Mutational analysis of an antibody Fv modelled on an acyl carrier protein

The target was an acyl carrier protein from Myxococcota, possibly a single domain of a longer chain. Proteins of this family carry growing acyl chains during fatty acid and polyketide synthesis. The binder was an antibody Fv, a heavy-chain variable domain paired with a light-chain variable domain. Every structure and every binding effect described here was computed, not measured, and any of them could be mistaken. Residues are numbered sequentially along each chain as shown.

Target sequence: MTMTPAQARQRVAEALARVAPEIDLADVEDDVDLREELDIDSMDFRRFVIELCQALAVDIPEADYGRLATLGGAIEYVRERVASA

Starting Fv, heavy-chain then light-chain: VH: DVQLQESGPSLVKPSQTLSLTCSVTGDLRKIALLSWIRKFPGNRLEYMGYVDDDGDTVYNPSLKSRISITRDTSKNQYYLDLNSVTTEDTATYYCANDLEDYWGQGTLVTVSA VL: DIVLTQSPATLSVTPGNSVSLSCRASQSIYRSLHWYQQKSHESPRLLIKFADERLSGIPSRFSGSGSGTDFTLSINSVETEDFGMYFCQQDYRDLVTFGGGTKLEIK

Predicted starting complex, target first:
């Protein structure tokens, strides 16, 4: 089942909210680096990936973590991964 | 194992509203969103918009004041209304879930006085 | 508004030869670029989604590549059944658009 960009954005936002609830994603541009510009540390980033895996019932290999570095990248990765599952 | 079928008039007069129906049969779980797409003479495709499972819509900005996409989940039907048509709206209209590759056969609508 | 520019508009090829069709986006669409085939009197048929993911049942002579703004559909050893229109589509944002198409015809 293919998610729309809006559906994927909501799921990414929900996963981020579980690890960094202080972040308001409404004002975040797609190319913003989650770790450098939103101050998400490596532990919270790994927790974010775990939340995505669980919420979407997908597996995300560590080799793919670079694709999750930005909000836009994460949204498109989720769309692609769910469509391929 | 899902089937889409467009129905409605083949001829509409300028300034009237074009109204089409998409009927869905088979495994309805495979239709998470329903799109309307049209093909103009000359083989140009235009994405008109979609409605999703929550009833939320996204429309092509070029059509925004004229288009309405709705659904009736009790009848498994989706509707396209396009107001104030002109001859430039002459096209073959498809309903689809295009990324799951489910398409109706298409219906030609001619707008002519 | 994301514009997709397809080139060439028409591509003439002898069956057995290989071709590449180009699609260029006016801004980055990451990998949200999809390829469709439409033969005369048929509905569009999805070939490739997310730049390079071939759908089940699509022959392996079809392949896609690219990301960001520049995308390519390659057809190795074109067969007579491959002639028709090819469209790229982006759905990166809710503003879904199609390219103008490339007509693949027999030389």
């Amino acid at each position: 089942m293919t998610m729309t960009p809006a559906q994927a954005r909501q799921r990414v936002a929900e996963a981020l909210a579980r690890v960094a609830p202080e972040i308001d994603l409404a004002d975040v541009e797609d190319d913003v680096d989650l770790r450098e510009e939103l101050d998400i540390d490596s532990m919270d980033f790994r927790r974010f990936v775990i939340e995505l895996c669980q919420a979407l019932a997908v597996d995300i290999p560590e080799a793919d973590y670079g694709r999750l570095a930005t909000l836009g990248g994460a949204i498109e990765y989720v769309r692609e991964r769910v469509a391929s599952a | 194992d899902v089937q889409l079928q467009e129905s409605g008039p083949s001829l509409v007069k300028p300034s009237q509203t074009l109204s089409l129906t998409c009927s869905v049969t088979g495994d309805l779980r495979k239709i998470a969103l329903l799109s309307w797409i049209r093909k103009f003479p000359g083989n140009r495709l235009e994405y008109m918009g979609y409605v999703d499972d929550d009833g939320d819509t996204v429309y092509n900005p070029s059509l925004k004041s004229r288009i309405s996409i709705t659904r009736d989940t009790s009848k498994n039907q989706y509707y396209l209304d396009l107001n104030s048509v002109t001859t430039e709206d002459t096209a073959t209209y498809y309903c689809a879930n295009d990324l799951e590759d489910y398409w109706g056969q298409g219906t030609l609508v001619t707008v002519s006085a | 508004d994301i514009v997709l520019t397809q080139s060439p508009a028409t591509l003439s090829v002898t069956p057995g030869n290989s071709v590449s069709l180009s699609c260029r986006a006016s801004q980055s669409i990451y990998r949200s670029l999809h390829w469709y085939q439409q033969k005369s009197h048929e509905s569009p048929r999805l070939l490739i989604k997310f730049a390079d993911e071939r759908l089940s049942g699509i022959p392996s002579r079809f392949s896609g590549s690219g990301s960001g703004t520049d995308f390519t559909l390659s057809i190795n050893s074109v067969e007579t059944e491959d002639f028709g229109m090819y469209f790229c589509q982006q759905d990166y944002r809710d503003l879904v658009t199609f390219g103008g198409g490339t007509k693949l015809e027999i030389k």

In the starting model, the heavy-chain lay over the target's N-terminal stretch, touching Met1, Thr2 and Thr4. The light-chain covered a helical surface running from Gly72 through Glu76, Arg79 and Glu80 to Ala83, and also reached Asp30 in a loop. This surface was mixed in character: Arg79 offered a positive charge between two acidic residues, Glu76 and Glu80, while the glycines and Ala83 offered small, uncharged surfaces. Each variant below was built on the parent, meaning the best design up to that point.

1. The first variant combined heavy-chain alanine 32 to threonine, in CDR-H1, with light-chain aspartate 91 to alanine, in CDR-L3. Ala32 had packed against target Met1, and Asp91 had held target Arg79 through a backbone hydrogen bond and a salt bridge. Predicted affinity was retained from the parent, which stayed unchanged. Thr32 made only marginal contact with Thr2. Ala91 kept the backbone hydrogen bond but lost the salt bridge. Heavy-chain Glu100 gained a hydrogen bond to the backbone of Met1, and light-chain Asp94 came to rest on Pro5; these gains may have offset the loss, though the pair cannot be separated.

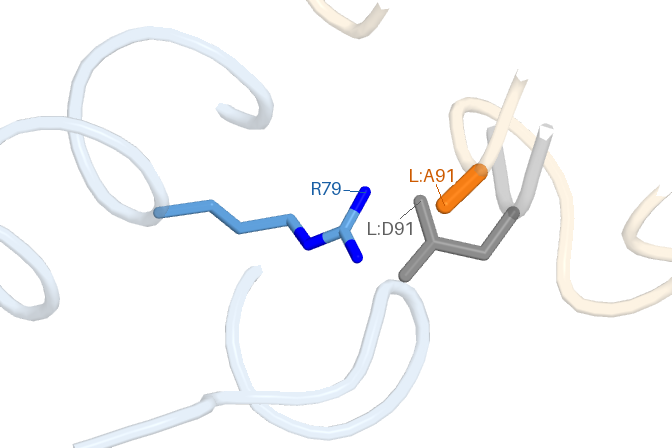
Close-up of light-chain aspartate 91 to alanine near target Arg79, with the old side chain in gray, the new one in orange and the target residue in blue. Only one of the repeated predictions is pictured each time, with dashes for its possible hydrogen bonds; a bond that most other predictions lack is treated as absent in the text.

2. The next mutation was heavy-chain leucine 33 to proline, in CDR-H1. Leu33 had made only slight contact with target Thr4. On this prediction, the mutation made binding stronger, and the variant became the parent. Pro33 packed against both Thr2 and Thr4. Elsewhere, heavy-chain Asp53 gained a hydrogen bond to Gln7, and light-chain Tyr92 shifted its packing from Glu76 to Gly72. The fuller nonpolar contact with the N-terminal stretch probably contributed.

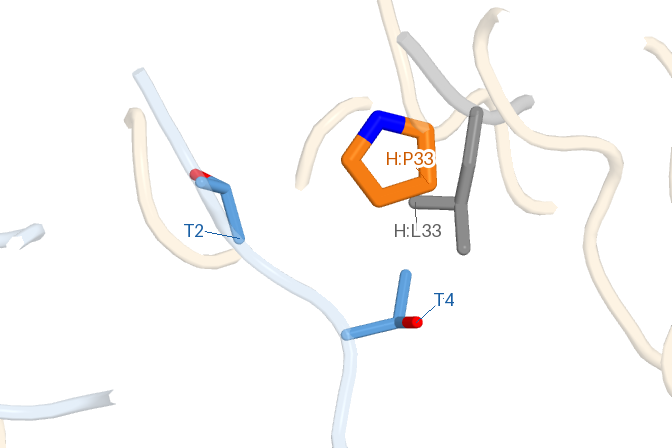
Close-up of heavy-chain leucine 33 to proline beside target Thr2 and Thr4.

3. Light-chain tyrosine 92 to leucine, in CDR-L3, followed. Tyr92 had packed on target Gly72 and formed a hydrogen bond to Asp30. With the mutation made, the binder was predicted to grip the target more tightly than the parent did, and leucine was carried forward. Leu92 still packed on Gly72 but gave up the hydrogen bond. Light-chain Tyr30 now bonded to the backbone of Asp30, and light-chain Asp94 to the backbone of Ala6. A nonpolar side chain appeared to suit the glycine surface, with neighbouring residues supplying the polar contacts.

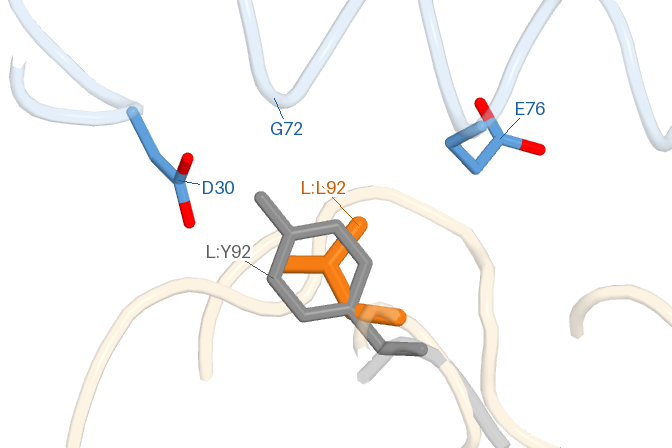
Close-up of light-chain tyrosine 92 to leucine near target Asp30, Gly72 and Glu76.

4. Light-chain aspartate 91 was then changed to serine. In the parent, Asp91 made its backbone hydrogen bond and salt bridge to target Arg79. Engagement with the target was predicted to be severely impaired, and the parent was kept. Ser91 retained the backbone bond and added a side-chain hydrogen bond to Arg79, but it carried no charge to pair with the arginine. Packing of light-chain Arg31 on Glu76 and of Leu92 on Gly72 also disappeared. Loss of the salt bridge is a likely cause, although alanine had been tolerated here in an earlier parent, alongside a second mutation.

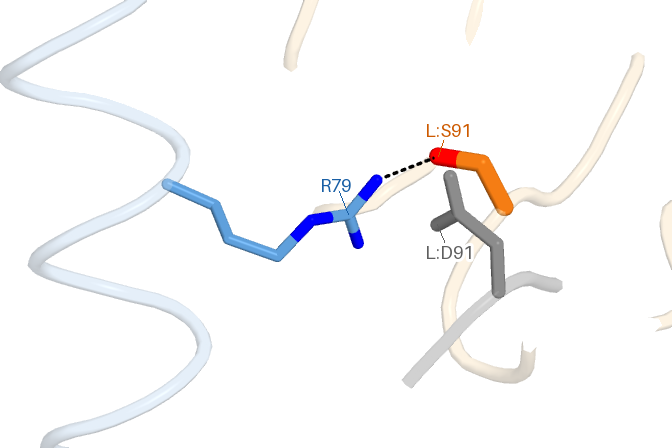
Close-up of light-chain aspartate 91 to serine at target Arg79.

5. This variant joined light-chain phenylalanine 50 to lysine, in CDR-L2, with light-chain aspartate 94 to valine, in CDR-L3. Phe50 had packed on target Arg79, Glu80 and Ala83; Asp94 had bonded to the backbone of Ala6. The modelled pair appeared to impair binding strongly, and the parent stood. Neither new side chain could be placed with confidence, so no replacement contacts can be described. Lysine's charge may have suited the former aromatic position poorly, but the two effects were not isolated.

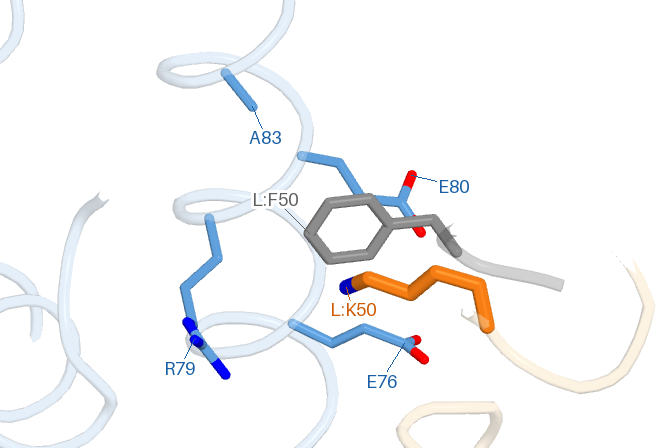
Close-up of light-chain phenylalanine 50 to lysine around target Glu76, Arg79, Glu80 and Ala83.

6. Two aspartates were replaced together: heavy-chain aspartate 53 to tyrosine, in CDR-H2, and light-chain aspartate 94 to tyrosine. Asp53 had formed a hydrogen bond to target Gln7, and Asp94 one to the backbone of Ala6. Predicted affinity was greatly diminished versus the parent, which was retained. The positions of both tyrosines were uncertain in the model. The bulkier rings may have fitted badly where small acidic groups had been, but the result does not show which mutation mattered.

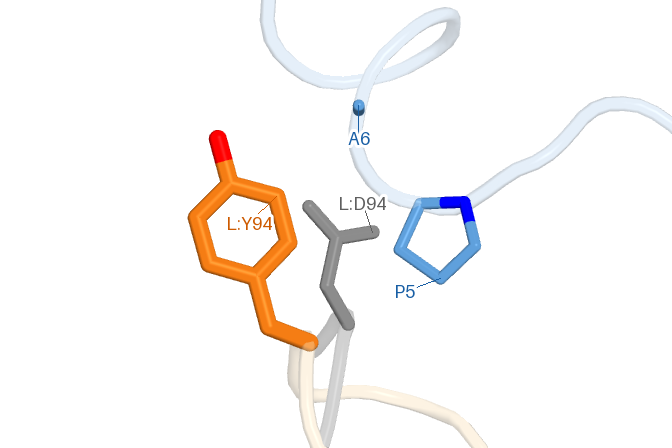
Close-up of light-chain aspartate 94 to tyrosine near target Pro5 and Ala6.

7. Light-chain phenylalanine 50 to glutamate was examined alone. The parent's Phe50 packed on target Arg79, Glu80 and Ala83. On this prediction, the mutation made binding far weaker, and phenylalanine was kept. The model gave Glu50 no dependable position. Glutamate lacks the aromatic surface of phenylalanine and would bring a second negative charge close to Glu80, which probably outweighed any attraction to Arg79.

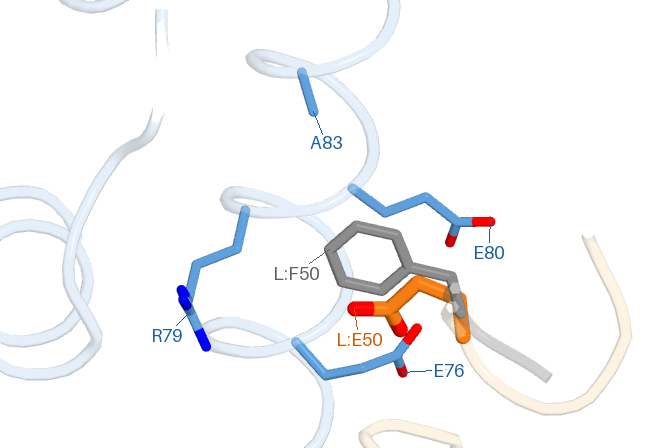
Close-up of light-chain phenylalanine 50 to glutamate around target Glu76, Arg79, Glu80 and Ala83.

8. Heavy-chain leucine 99 to methionine, in CDR-H3, was paired with light-chain phenylalanine 50 to histidine. Leu99 had packed on target Thr2, and Phe50 on Arg79, Glu80 and Ala83. With both mutations made, the binder was predicted to hold the target much more loosely than the parent did; neither was adopted. Met99 still packed on Thr2, whereas His50 touched only Glu80. The smaller, more polar histidine ring may explain part of the loss, but methionine's share remains unknown.

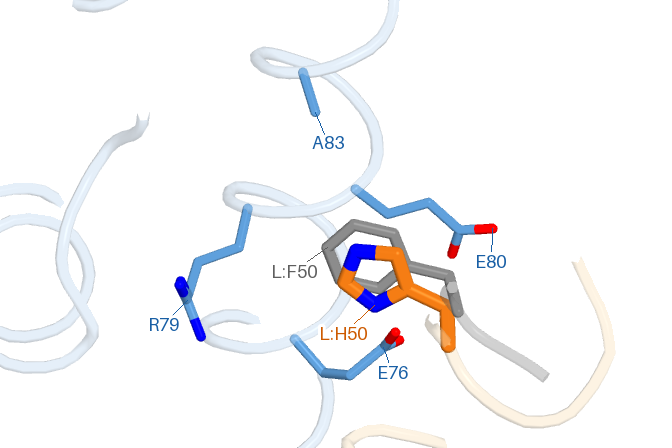
Close-up of light-chain phenylalanine 50 to histidine around target Glu76, Arg79, Glu80 and Ala83.

9. Light-chain leucine 92 was changed to aspartate. Leu92 had packed on target Gly72. Engagement with the target was predicted to be impaired, and leucine remained in the parent. Asp92 made only faint contact with Gly72 and Glu76. The hydrogen bonds from light-chain Tyr30 to the Asp30 backbone and from light-chain Asp94 to the Ala6 backbone were lost, as was Arg31 packing on Glu76. A negative charge near Glu76, in place of a nonpolar side chain, was probably unfavourable.

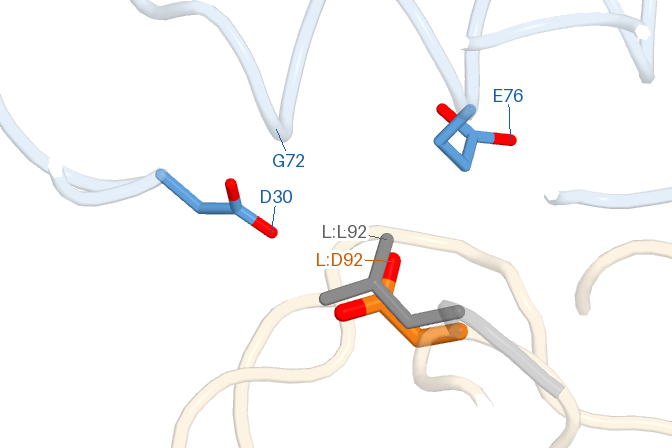
Close-up of light-chain leucine 92 to aspartate near target Asp30, Gly72 and Glu76.

10. The same leucine 92, packed on target Gly72, was next changed to methionine. The modelled mutation appeared to leave binding essentially unaffected, so the parent did not change. Met92 packed on both Gly72 and Glu76, and heavy-chain Glu100 came to pack on Met1. Methionine is nonpolar and close to leucine in size, which probably accounts for the similar result.

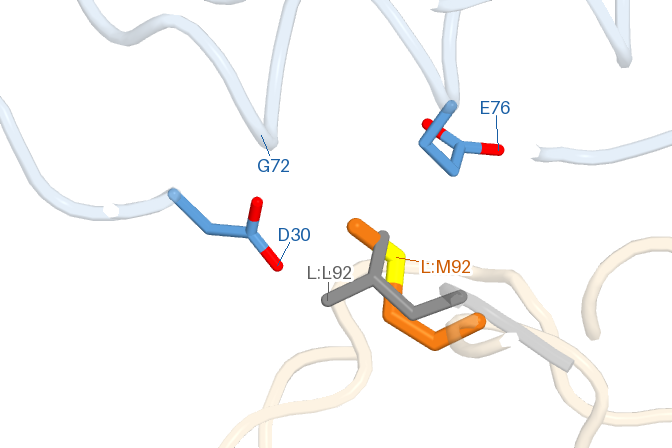
Close-up of light-chain leucine 92 to methionine near target Asp30, Gly72 and Glu76.

11. Heavy-chain aspartate 53 to glutamate tested a longer acid in CDR-H2. Asp53 had formed a hydrogen bond to target Gln7. Predicted affinity was about the same as the parent's, and aspartate was kept. Glu53 preserved the bond to Gln7, consistent with the two side chains sharing the same charged group.

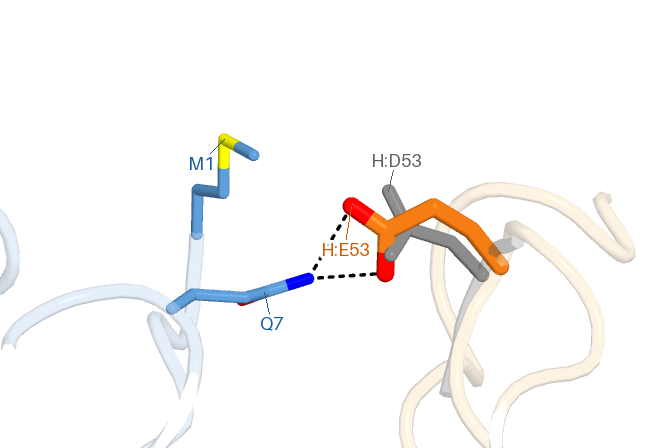
Close-up of heavy-chain aspartate 53 to glutamate near target Met1 and Gln7.

12. Light-chain tyrosine 30 to isoleucine altered CDR-L1. Tyr30 had packed on target Gly72, Gly73 and Glu76 and had formed hydrogen bonds to Thr70 and the backbone of Asp30. On this prediction, the mutation made binding much weaker, and the parent was retained. Ile30 packed only on Glu76. Light-chain Leu92 also lost its packing on Gly72, and Asp94 its bond to the Ala6 backbone. Isoleucine has neither a hydroxyl nor an aromatic ring, so it could not replace the tyrosine's combined contacts.

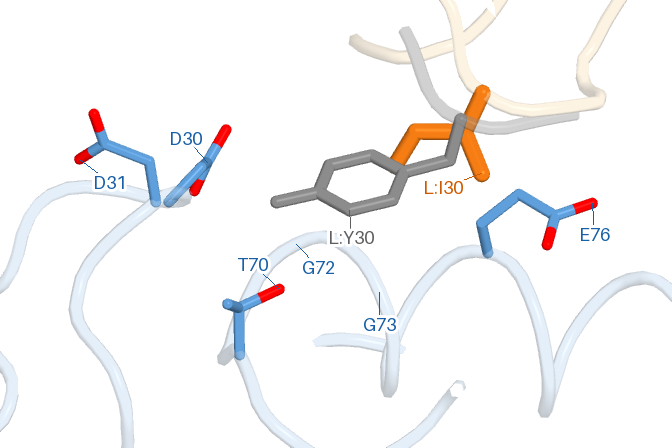
Close-up of light-chain tyrosine 30 to isoleucine near target Asp30, Asp31, Thr70, Gly72, Gly73 and Glu76.

13. Light-chain phenylalanine 50 to tryptophan was combined with light-chain leucine 95 to proline, in CDR-L3. Phe50 had packed on target Arg79, Glu80 and Ala83; Leu95 had no steady contact with the target. With both mutations made, the binder was predicted to grip the target more tightly than the parent did, and the pair was carried forward. Trp50 packed on Arg79 and Glu80, while Pro95 still made no steady contact. Heavy-chain Tyr50 now reached Pro5, heavy-chain Asp52 reached Gln7, and light-chain Leu92 reached Ile75, although Asp94 lost its bond to the Ala6 backbone. Tryptophan's large aromatic surface may have helped, but the gain belongs to the pair.

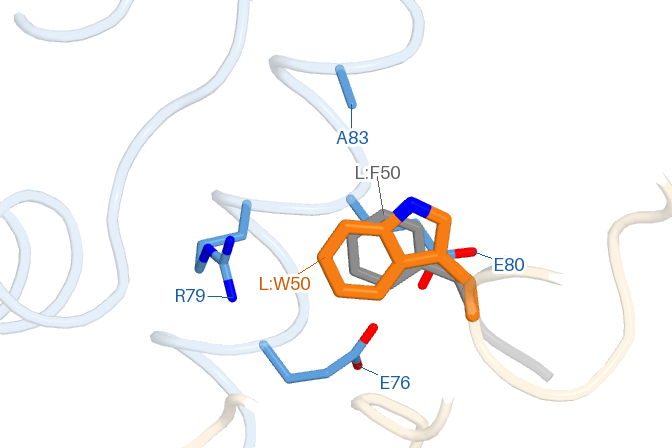
Close-up of light-chain phenylalanine 50 to tryptophan around target Glu76, Arg79, Glu80 and Ala83.

14. Light-chain aspartate 91, still joined to target Arg79 by a backbone hydrogen bond and a salt bridge, was changed to histidine. Engagement with the target was predicted to be impaired, and aspartate was kept. His91 retained the backbone bond, added a side-chain hydrogen bond and packed on Arg79, yet Leu92 lost its packing on Gly72. Removing the negative charge opposite the arginine was the probable weakness.

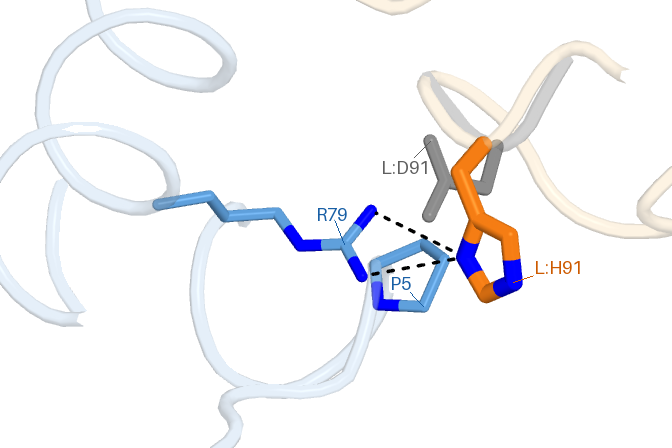
Close-up of light-chain aspartate 91 to histidine near target Pro5 and Arg79.

15. Light-chain serine 32 to asparagine returned to CDR-L1. Ser32 had made only slight contact with target Glu76. The modelled mutation appeared to impair binding severely, and serine stayed. Asn32 actually packed on Glu76, so the listed contacts do not explain the loss; the larger side chain may have disturbed its surroundings.

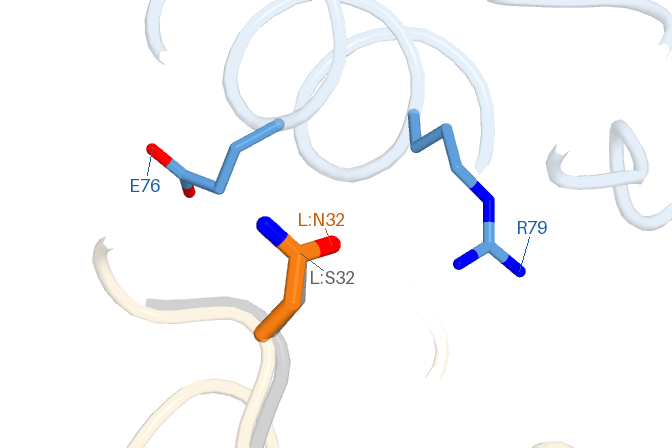
Close-up of light-chain serine 32 to asparagine near target Glu76 and Arg79.

The best design overall was therefore the parent established by the tryptophan 50 and proline 95 pair. It also carried heavy-chain Pro33 and light-chain Leu92, and was predicted to bind far more tightly than the starting Fv.

Final Fv, heavy-chain then light-chain: VH: DVQLQESGPSLVKPSQTLSLTCSVTGDLRKIAPLSWIRKFPGNRLEYMGYVDDDGDTVYNPSLKSRISITRDTSKNQYYLDLNSVTTEDTATYYCANDLEDYWGQGTLVTVSA VL: DIVLTQSPATLSVTPGNSVSLSCRASQSIYRSLHWYQQKSHESPRLLIKWADERLSGIPSRFSGSGSGTDFTLSINSVETEDFGMYFCQQDLRDPVTFGGGTKLEIK

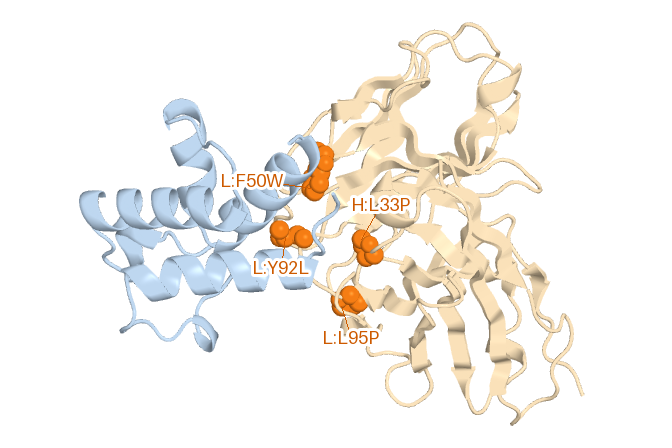
The whole final complex, with the target in pale blue, the binder in pale orange and the side chains that differ from the start shown as orange spheres.

Taken together, the predictions favored a binder that matched each patch of this target separately. Against the N-terminal stretch, heavy-chain position 33 favored proline, packed on Thr2 and Thr4, and position 53 accepted either acid able to bond to Gln7. On the helical surface, light-chain position 50 favored a large aromatic side chain over Arg79 and Glu80. Glutamate failed there alone, lysine and histidine failed in combinations, and tryptophan's benefit was never separated from that of proline 95. Position 92 favored a nonpolar side chain of leucine or methionine size near Gly72, and disfavored aspartate. Position 30 favored tyrosine, for both its packing and its hydrogen bonds, over isoleucine. Position 91 favored aspartate opposite Arg79 over serine or histidine, with the caveat that alanine was tolerated in an earlier, paired variant. Serine was preferred to asparagine at position 32, for reasons the contacts left unclear. At light-chain position 94, replacing aspartate with valine or tyrosine was best avoided, though only tentatively, since both were tested alongside other mutations.